# Mutating a minibinder against bacterial glutaredoxin

Target, bacterial glutaredoxin: MSEIRQALEQAIEDNKICLFVKGTKEMPRCGFSASVIEIFKQLDVPFTCVDILADPRLRPELVSISQWPTTPQIFLNGEFIGGGDIIREMFANGELRPMVEQALAS

Starting binder: GVSEKMKQNFLMHFRAYQRKNPGLTFDEALDKYKEYMERLLADNGYTDDDFGLDEVKAFIAAQ

The two are predicted to dock like this:
């Protein structure tokens, strides 16, 4: 297991809400990442962002873990729950908040 | 082969695609979804074979 894969798996495991995005929570570098970060800010919950642009090895290892080719990627309690499209839909439908609250309570 | 997790990820994404395109039949939506995913994979530096996209389409069609 590579050092990069190990670090990603640790981040996923250690954080109840872990977002893999382009850029930082304060400076998102793409619109898809910005929109997902904004959604989680509106939920007003603690969450972690990992900037996949910080090291070019991060994205291929993340894709291998999640089995999904694009970013952003959202993990709740160590489980990949979707990318930007899915998160935006769940938020619009009112489904995201209870799922997030359940993850935080467990 | 294509993992069960990969199949479930693509199925979830396809069902969201259907909800955004309610006027399409299942077959129309699946054909357009495959085209959309081909472009998305290419834009991200992947080929259809990297994700077994033909196998994914067959899996979705069987649902």
């Amino acid at each position: 297991m590579s050092e990069i894969r190990q670090a990603l798996e640790q981040a996923i495991e250690d954080n109840k809400i872990c977002l893999f995005v382009k850029g930082t929570k304060e400076m998102p570098r793409c619109g898809f990442s910005a929109s997902v970060i904004e959604i989680f800010k509106q939920l007003d919950v603690p969450f972690t962002c990992v900037d996949i642009l910080a090291d070019p090895r991060l994205r291929p290892e993340l894709v291998s873990i999640s089995q999904w080719p694009t970013t952003p990627q959202i993990f709740l309690n160590g489980e990949f729950i979707g990318g930007g499209d899915i998160i935006r839909e769940m938020f619009a439908n009112g489904e995201l908040r209870p799922m997030v609250e359940q993850a935080l309570a467990s | 082969g294509v993992s069960e997790k990969m199949k479930q990820n693509f199925l979830m994404h396809f069902r969201a695609y259907q909800r955004k395109n309610p006027g399409l039949t299942f077959d129309e939506a699946l054909d357009k979804y495959k085209e959309y995913m081909e472009r998305l994979l290419a834009d991200n530096g992947y080929t259809d074979d990297d994700f077994g996209l033909d196998e994914v389409k067959a899996f979705i069609a069987a649902q």

All structures and binding outcomes described here were predicted by a model, not measured.

## H13R and R19F

In the binder's first helix, His13 lay against target Trp68, and Arg19 formed a salt bridge with target Glu89. Replacing both was strongly disfavored by the calculation, so the starting design remained the running best. No reliable pose emerged, perhaps because a ring contact and a charge pair were removed together.

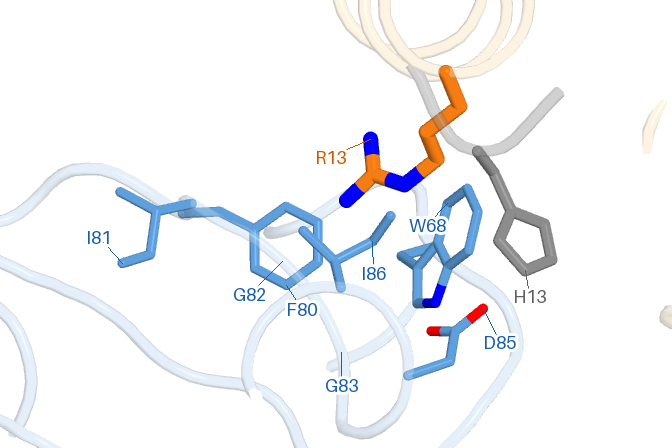
H13R near target Trp68, Asp85 and Ile86, with the old side chain gray, the new one orange and target residues blue. In every panel, a dashed line is a polar contact in that particular model; the discussion ignores those that don't recur across predictions.

## K5R and D48A

Binder Lys5, in the first helix, rested on target Gln67, while loop residue Asp48 had no lasting target contact. The variant was computed to be favorable and became the running best. Arg5 kept the Gln67 contact and hydrogen-bonded to the backbone of target Ile65. Arginine's longer reach may have helped, although Ala48 could have contributed indirectly.

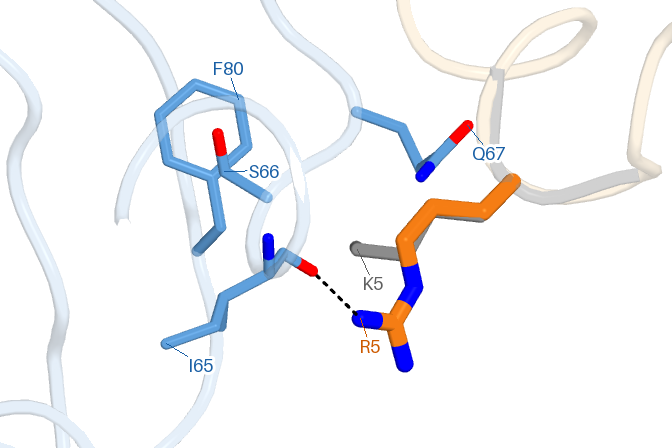
K5R beside target Ile65, Ser66 and Gln67.

## Y33V and F51L

Tyr33, in the binder's second helix, grazed target Trp68, and loop residue Phe51 covered target Trp68 and Pro69. The calculation heavily disfavored this pair. The binder could not be placed with confidence, possibly because one or both rings had supported its fold.

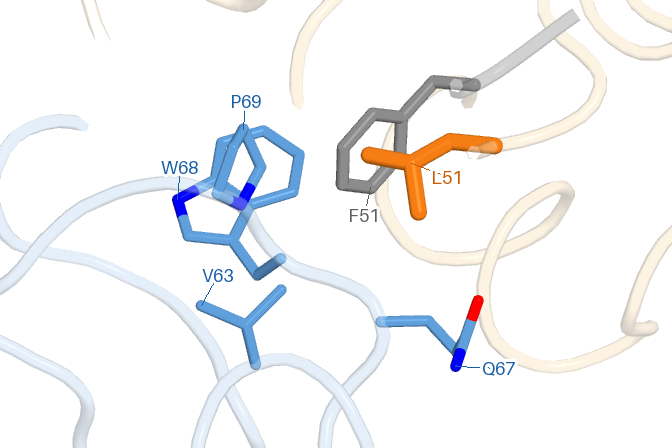
F51L near target Val63, Trp68 and Pro69.

## F10M and N44Y

Binder Phe10, in the first helix, contacted target Trp68, and Asn44, in the second, hydrogen-bonded to target Arg59. These mutations were computed to be very unfavorable. Met10 still met Trp68, while Tyr44 lay against target Arg59, Pro69 and Thr70 without the hydrogen bonds. A bulky ring may be a poor substitute for those polar interactions.

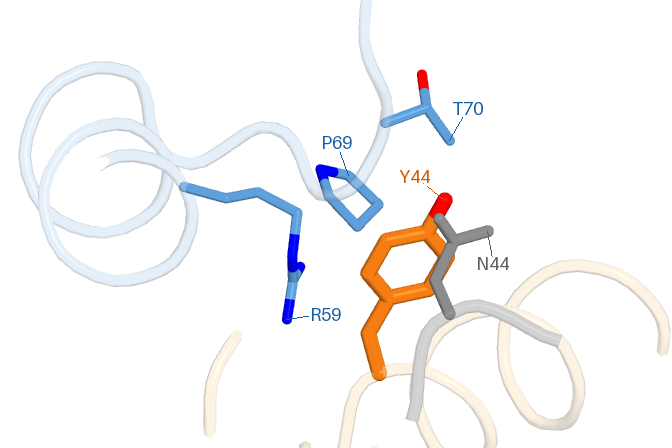
N44Y among target Arg59, Pro69 and Thr70.

## A16G and L40I

Binder Ala16 skimmed target Ile86 and Glu89, and Leu40 leaned on target Thr70. The variant was disfavored by the calculation. Ile40 scarcely reached Thr70, and binder Asn9 lost its hydrogen bonds to the target backbone. Both glycine and beta-branched isoleucine suit helices less well than the residues they replaced, which may explain the cost.

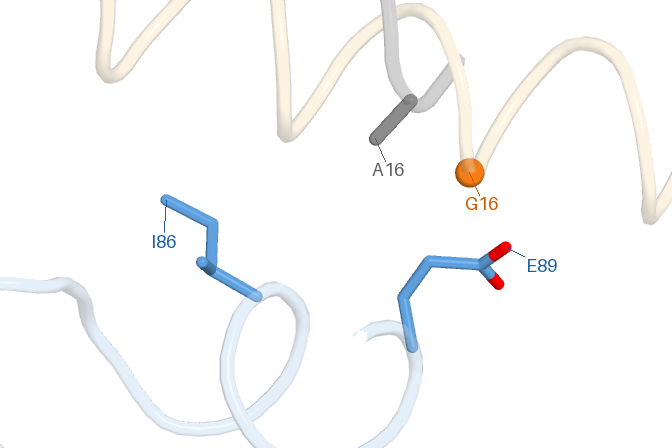
A16G opposite target Ile86 and Glu89.

## S3E and H13M

Near the binder's N terminus, Ser3 lightly touched target Gln67, while His13 sat on target Trp68. Changing both was computed to be highly unfavorable. With no dependable pose, the cause was unclear, though this was another setback involving the loss of His13.

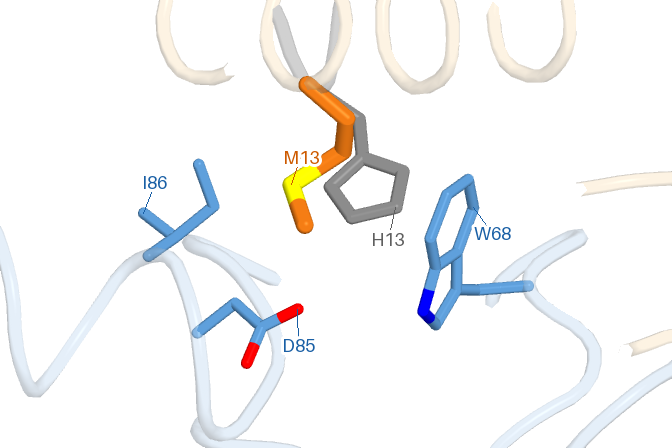
H13M, laid onto the earlier design's pose, near target Trp68, Asp85 and Ile86.

## F10L and Y46G

Binder Phe10 touched target Trp68, and loop residue Tyr46 lay over target Val63 and Pro69. The calculation was essentially neutral, and the running best was kept. Gly46 lost contact, but the binder shifted, placing its Leu10 and Met6 against both Trp68 and Pro69. That new packing may have offset the losses.

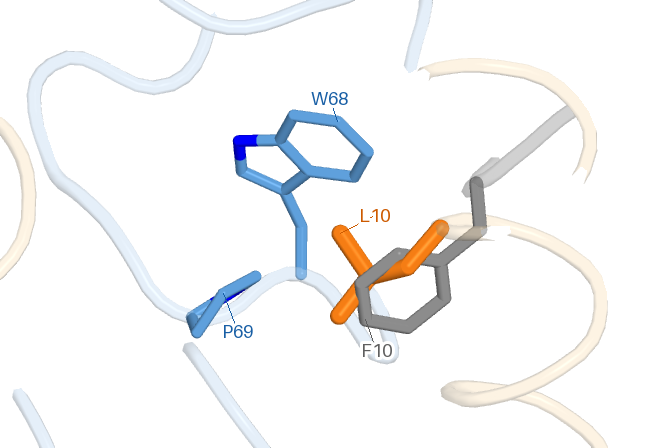
F10L beside target Trp68 and Pro69.

## V2P and N44D

Binder Val2 made no persistent target contact, whereas Asn44 hydrogen-bonded to target Arg59. This variant was strongly favored by the calculation, and both mutations were carried forward. Asp44 retained the backbone hydrogen bond and formed salt bridges with target Lys22 and Arg59. Adding negative charge between basic residues, without adding bulk, was the likeliest reason. Pro2 stayed off the interface, but its effect was not tested separately.

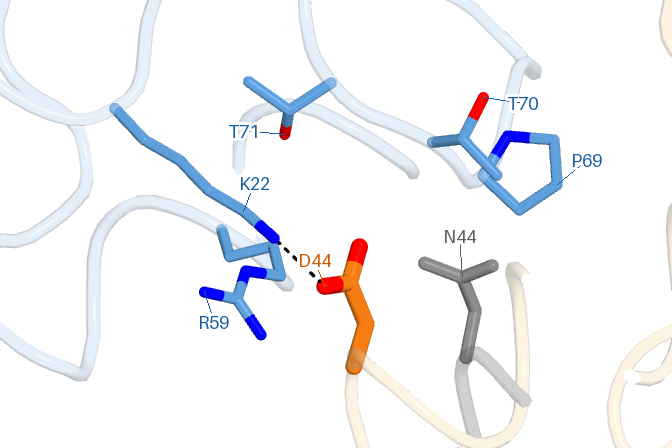
N44D with target Lys22, Arg59, Thr70 and Thr71.

## F10Y and A16V

Binder Phe10 now rested on target Trp68 and Pro69, while Ala16 only brushed target Ile86 and Glu89. The computed effect was unfavorable. Tyr10 kept the same partners and Val16 reached target Asp85 and Glu89, but binder Asn9 left target Phe80. Burying a hydroxyl or putting valine in a helix may have outweighed the added packing.

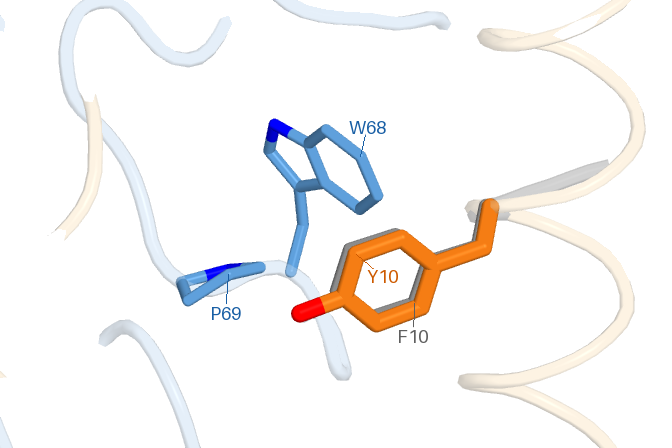
F10Y against target Trp68 and Pro69.

## F10L and Y33L

Binder Phe10 contacted target Trp68 and Pro69, with Tyr33 at the fringe of Trp68. The calculation sharply disfavored the two leucines. Leu10 held its contacts in a shifted pose, while Leu33 had no stable partner on the target. Since F10L had appeared in a neutral variant and both Tyr33 replacements accompanied large setbacks, Tyr33 may have been bracing the binder.

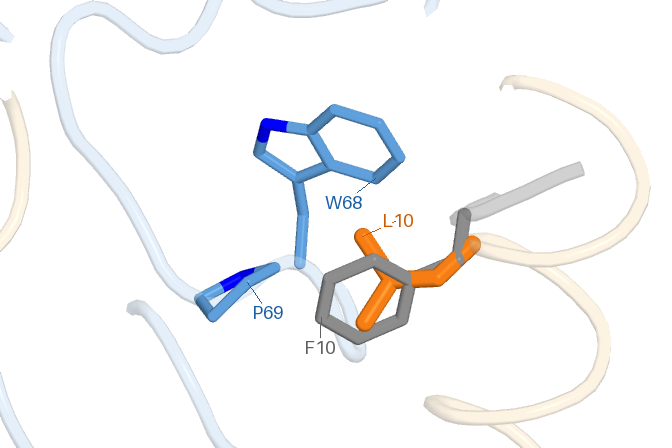
F10L next to target Trp68 and Pro69.

## Y17F and F51V

Tyr17, in the binder's first helix, lacked a consistent target contact, and Phe51 touched target Val63 and Pro69. Favored by the calculation, this variant became the running best. Phe17 remained off the interface, and Val51 kept only Pro69. Elsewhere, binder His13 hydrogen-bonded to target Asp85, as did the backbone of binder Asp43 to target Lys22. A subtle reseating may explain the gain, which could not be assigned to either mutation.

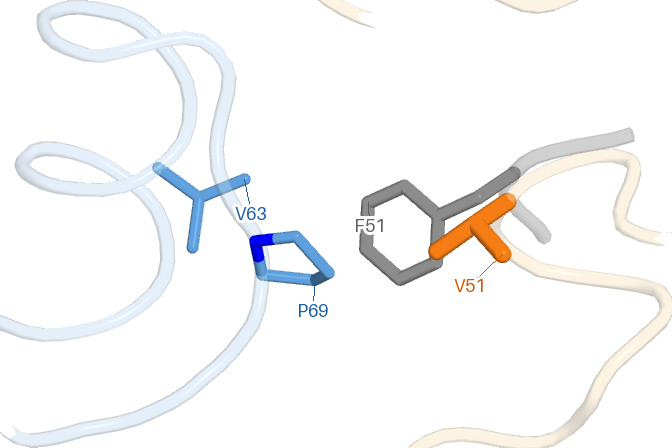
F51V near target Val63 and Pro69.

## H13Y and D44N

Binder His13 engaged target Trp68 and Asp85, while Asp44 paired with target Lys22 and Arg59 and hydrogen-bonded to Thr71. The mutations were computed to be unfavorable. Tyr13 traded the Asp85 hydrogen bond for bonds to the backbone of target Gly83 and Gly84. Asn44 lost the salt bridges, again suggesting that the charge mattered.

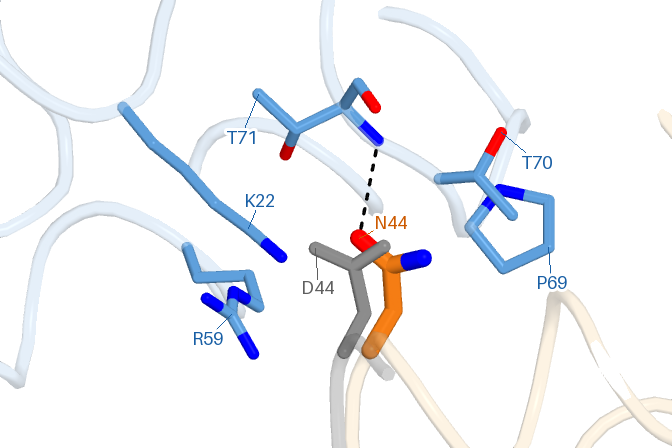
D44N among target Lys22, Arg59 and Thr71.

## H13F and Y36I

His13 and Tyr36, on the binder's first and second helices, both hydrogen-bonded to target Asp85. Their replacement was strongly disfavored by the calculation. Phe13 spread across target Trp68, Phe80, Ile81, Gly82 and Ile86, while Ile36 hardly met Asp85. Neither new side chain could donate a hydrogen bond, probably leaving that carboxylate short of partners.

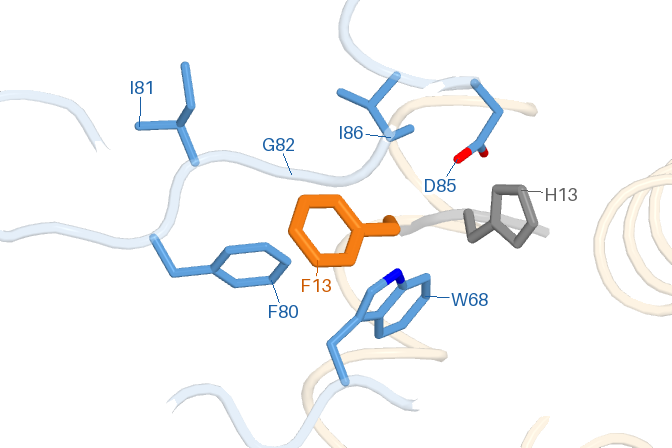
H13F near target Trp68, Phe80, Asp85 and Ile86.

## F10Y and L41V

Binder Phe10 lay on target Trp68 and Pro69, and Leu41 met Pro69 from the second helix. The calculation disfavored the variant. The contacts were unchanged and did not explain why, although both variants carrying Tyr10 had now lost ground.

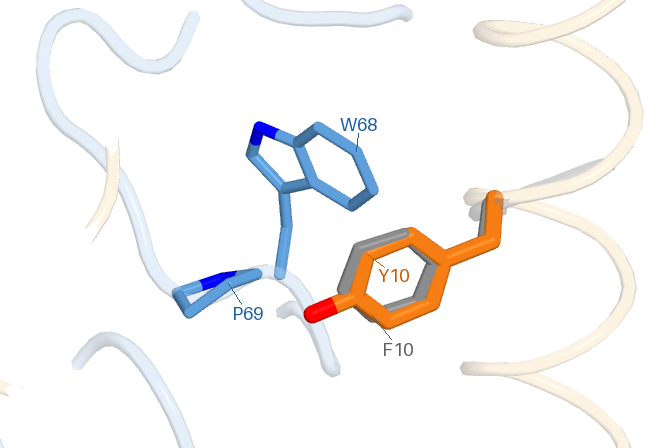
F10Y alongside target Trp68 and Pro69.

## A16R and Y46W

Binder Ala16 was just within reach of target Ile86 and Glu89, and Tyr46 covered target Arg59, Val63 and Pro69. Enlarging both was computed to be unfavorable. Arg16 formed salt bridges with target Glu89 and Glu95, but binder Arg19 lost its own to Glu89. Trp46 hydrogen-bonded to the Pro69 backbone but left Val63. The new contacts may simply have displaced better ones.

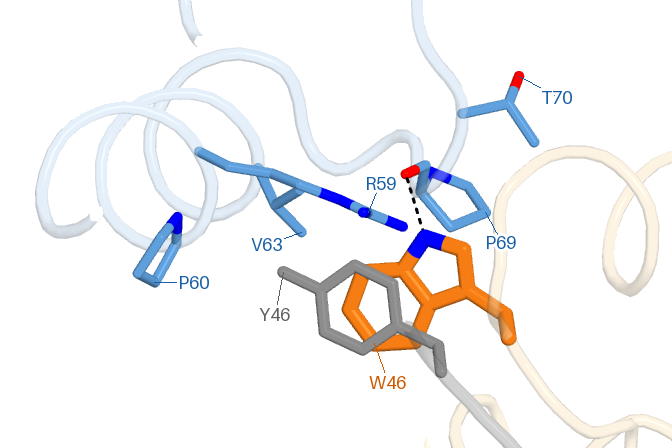
Y46W with target Arg59, Val63 and Pro69.

## K20R and Y36R

Lys20, in the binder's first helix, had no regular target partner, while Tyr36 hydrogen-bonded to target Asp85. The computed outcome was very unfavorable. Arg20 reached target Glu89, and Arg36 formed a salt bridge with Asp85 but sat close to target Arg88. Repulsion there, along with the loss of binder His13's hydrogen bond to Asp85, plausibly outweighed the new pairing.

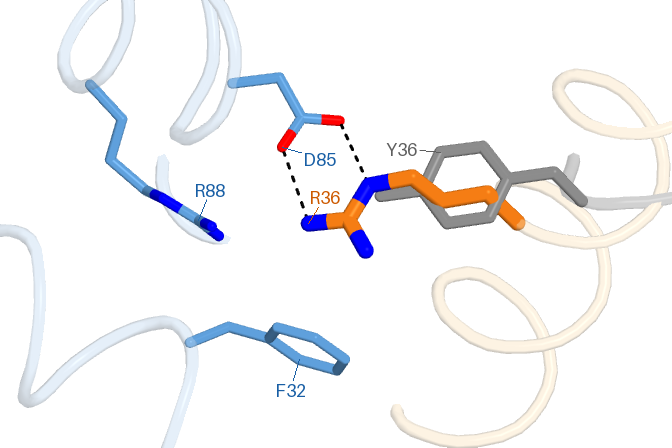
Y36R near target Phe32, Asp85 and Arg88.

## The design with V2P, K5R, Y17F, N44D, D48A and F51V

The best design overall carried these six mutations and was strongly favored over the start by the calculation, with a confidently predicted interface.

Final binder: GPSERMKQNFLMHFRAFQRKNPGLTFDEALDKYKEYMERLLADDGYTADDVGLDEVKAFIAAQ

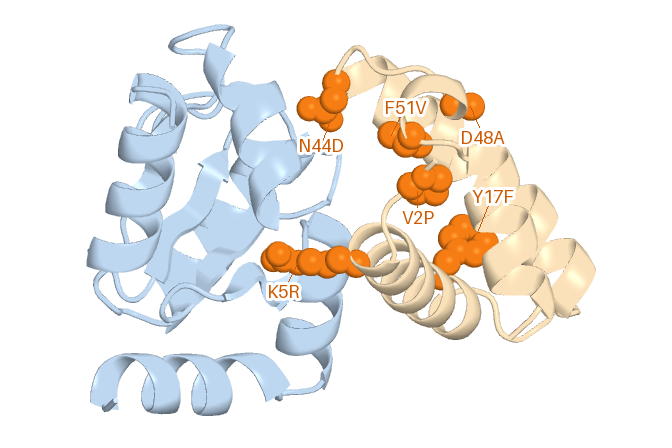
The final complex, with the target pale blue, the binder pale orange and side chains that differ from the start as orange spheres.

## What this target wants from a binder

The predictions favored hydrophobic cover over target Trp68 and Pro69, supplied by binder Phe10, Met37, Leu41, Tyr46 and Val51. Around that patch they favored matched polar groups: a small acidic residue at binder position 44 for target Lys22 and Arg59, and the hydrogen-bond donors His13 and Tyr36 for target Asp85. The best design also kept binder Asn9 bonded to the backbone of target Ser66 and Gln67, and binder Arg19 paired with target Glu89.

Because mutations came in pairs, lessons about single positions remain inferences. The predictions disfavored variants that replaced binder His13 or Tyr33, put tyrosine at position 10, removed the charge at 44, or brought a positive charge near target Arg88. Extra contacts alone were not enough, and the calculation favored designs that added complementary charge while preserving the central packing.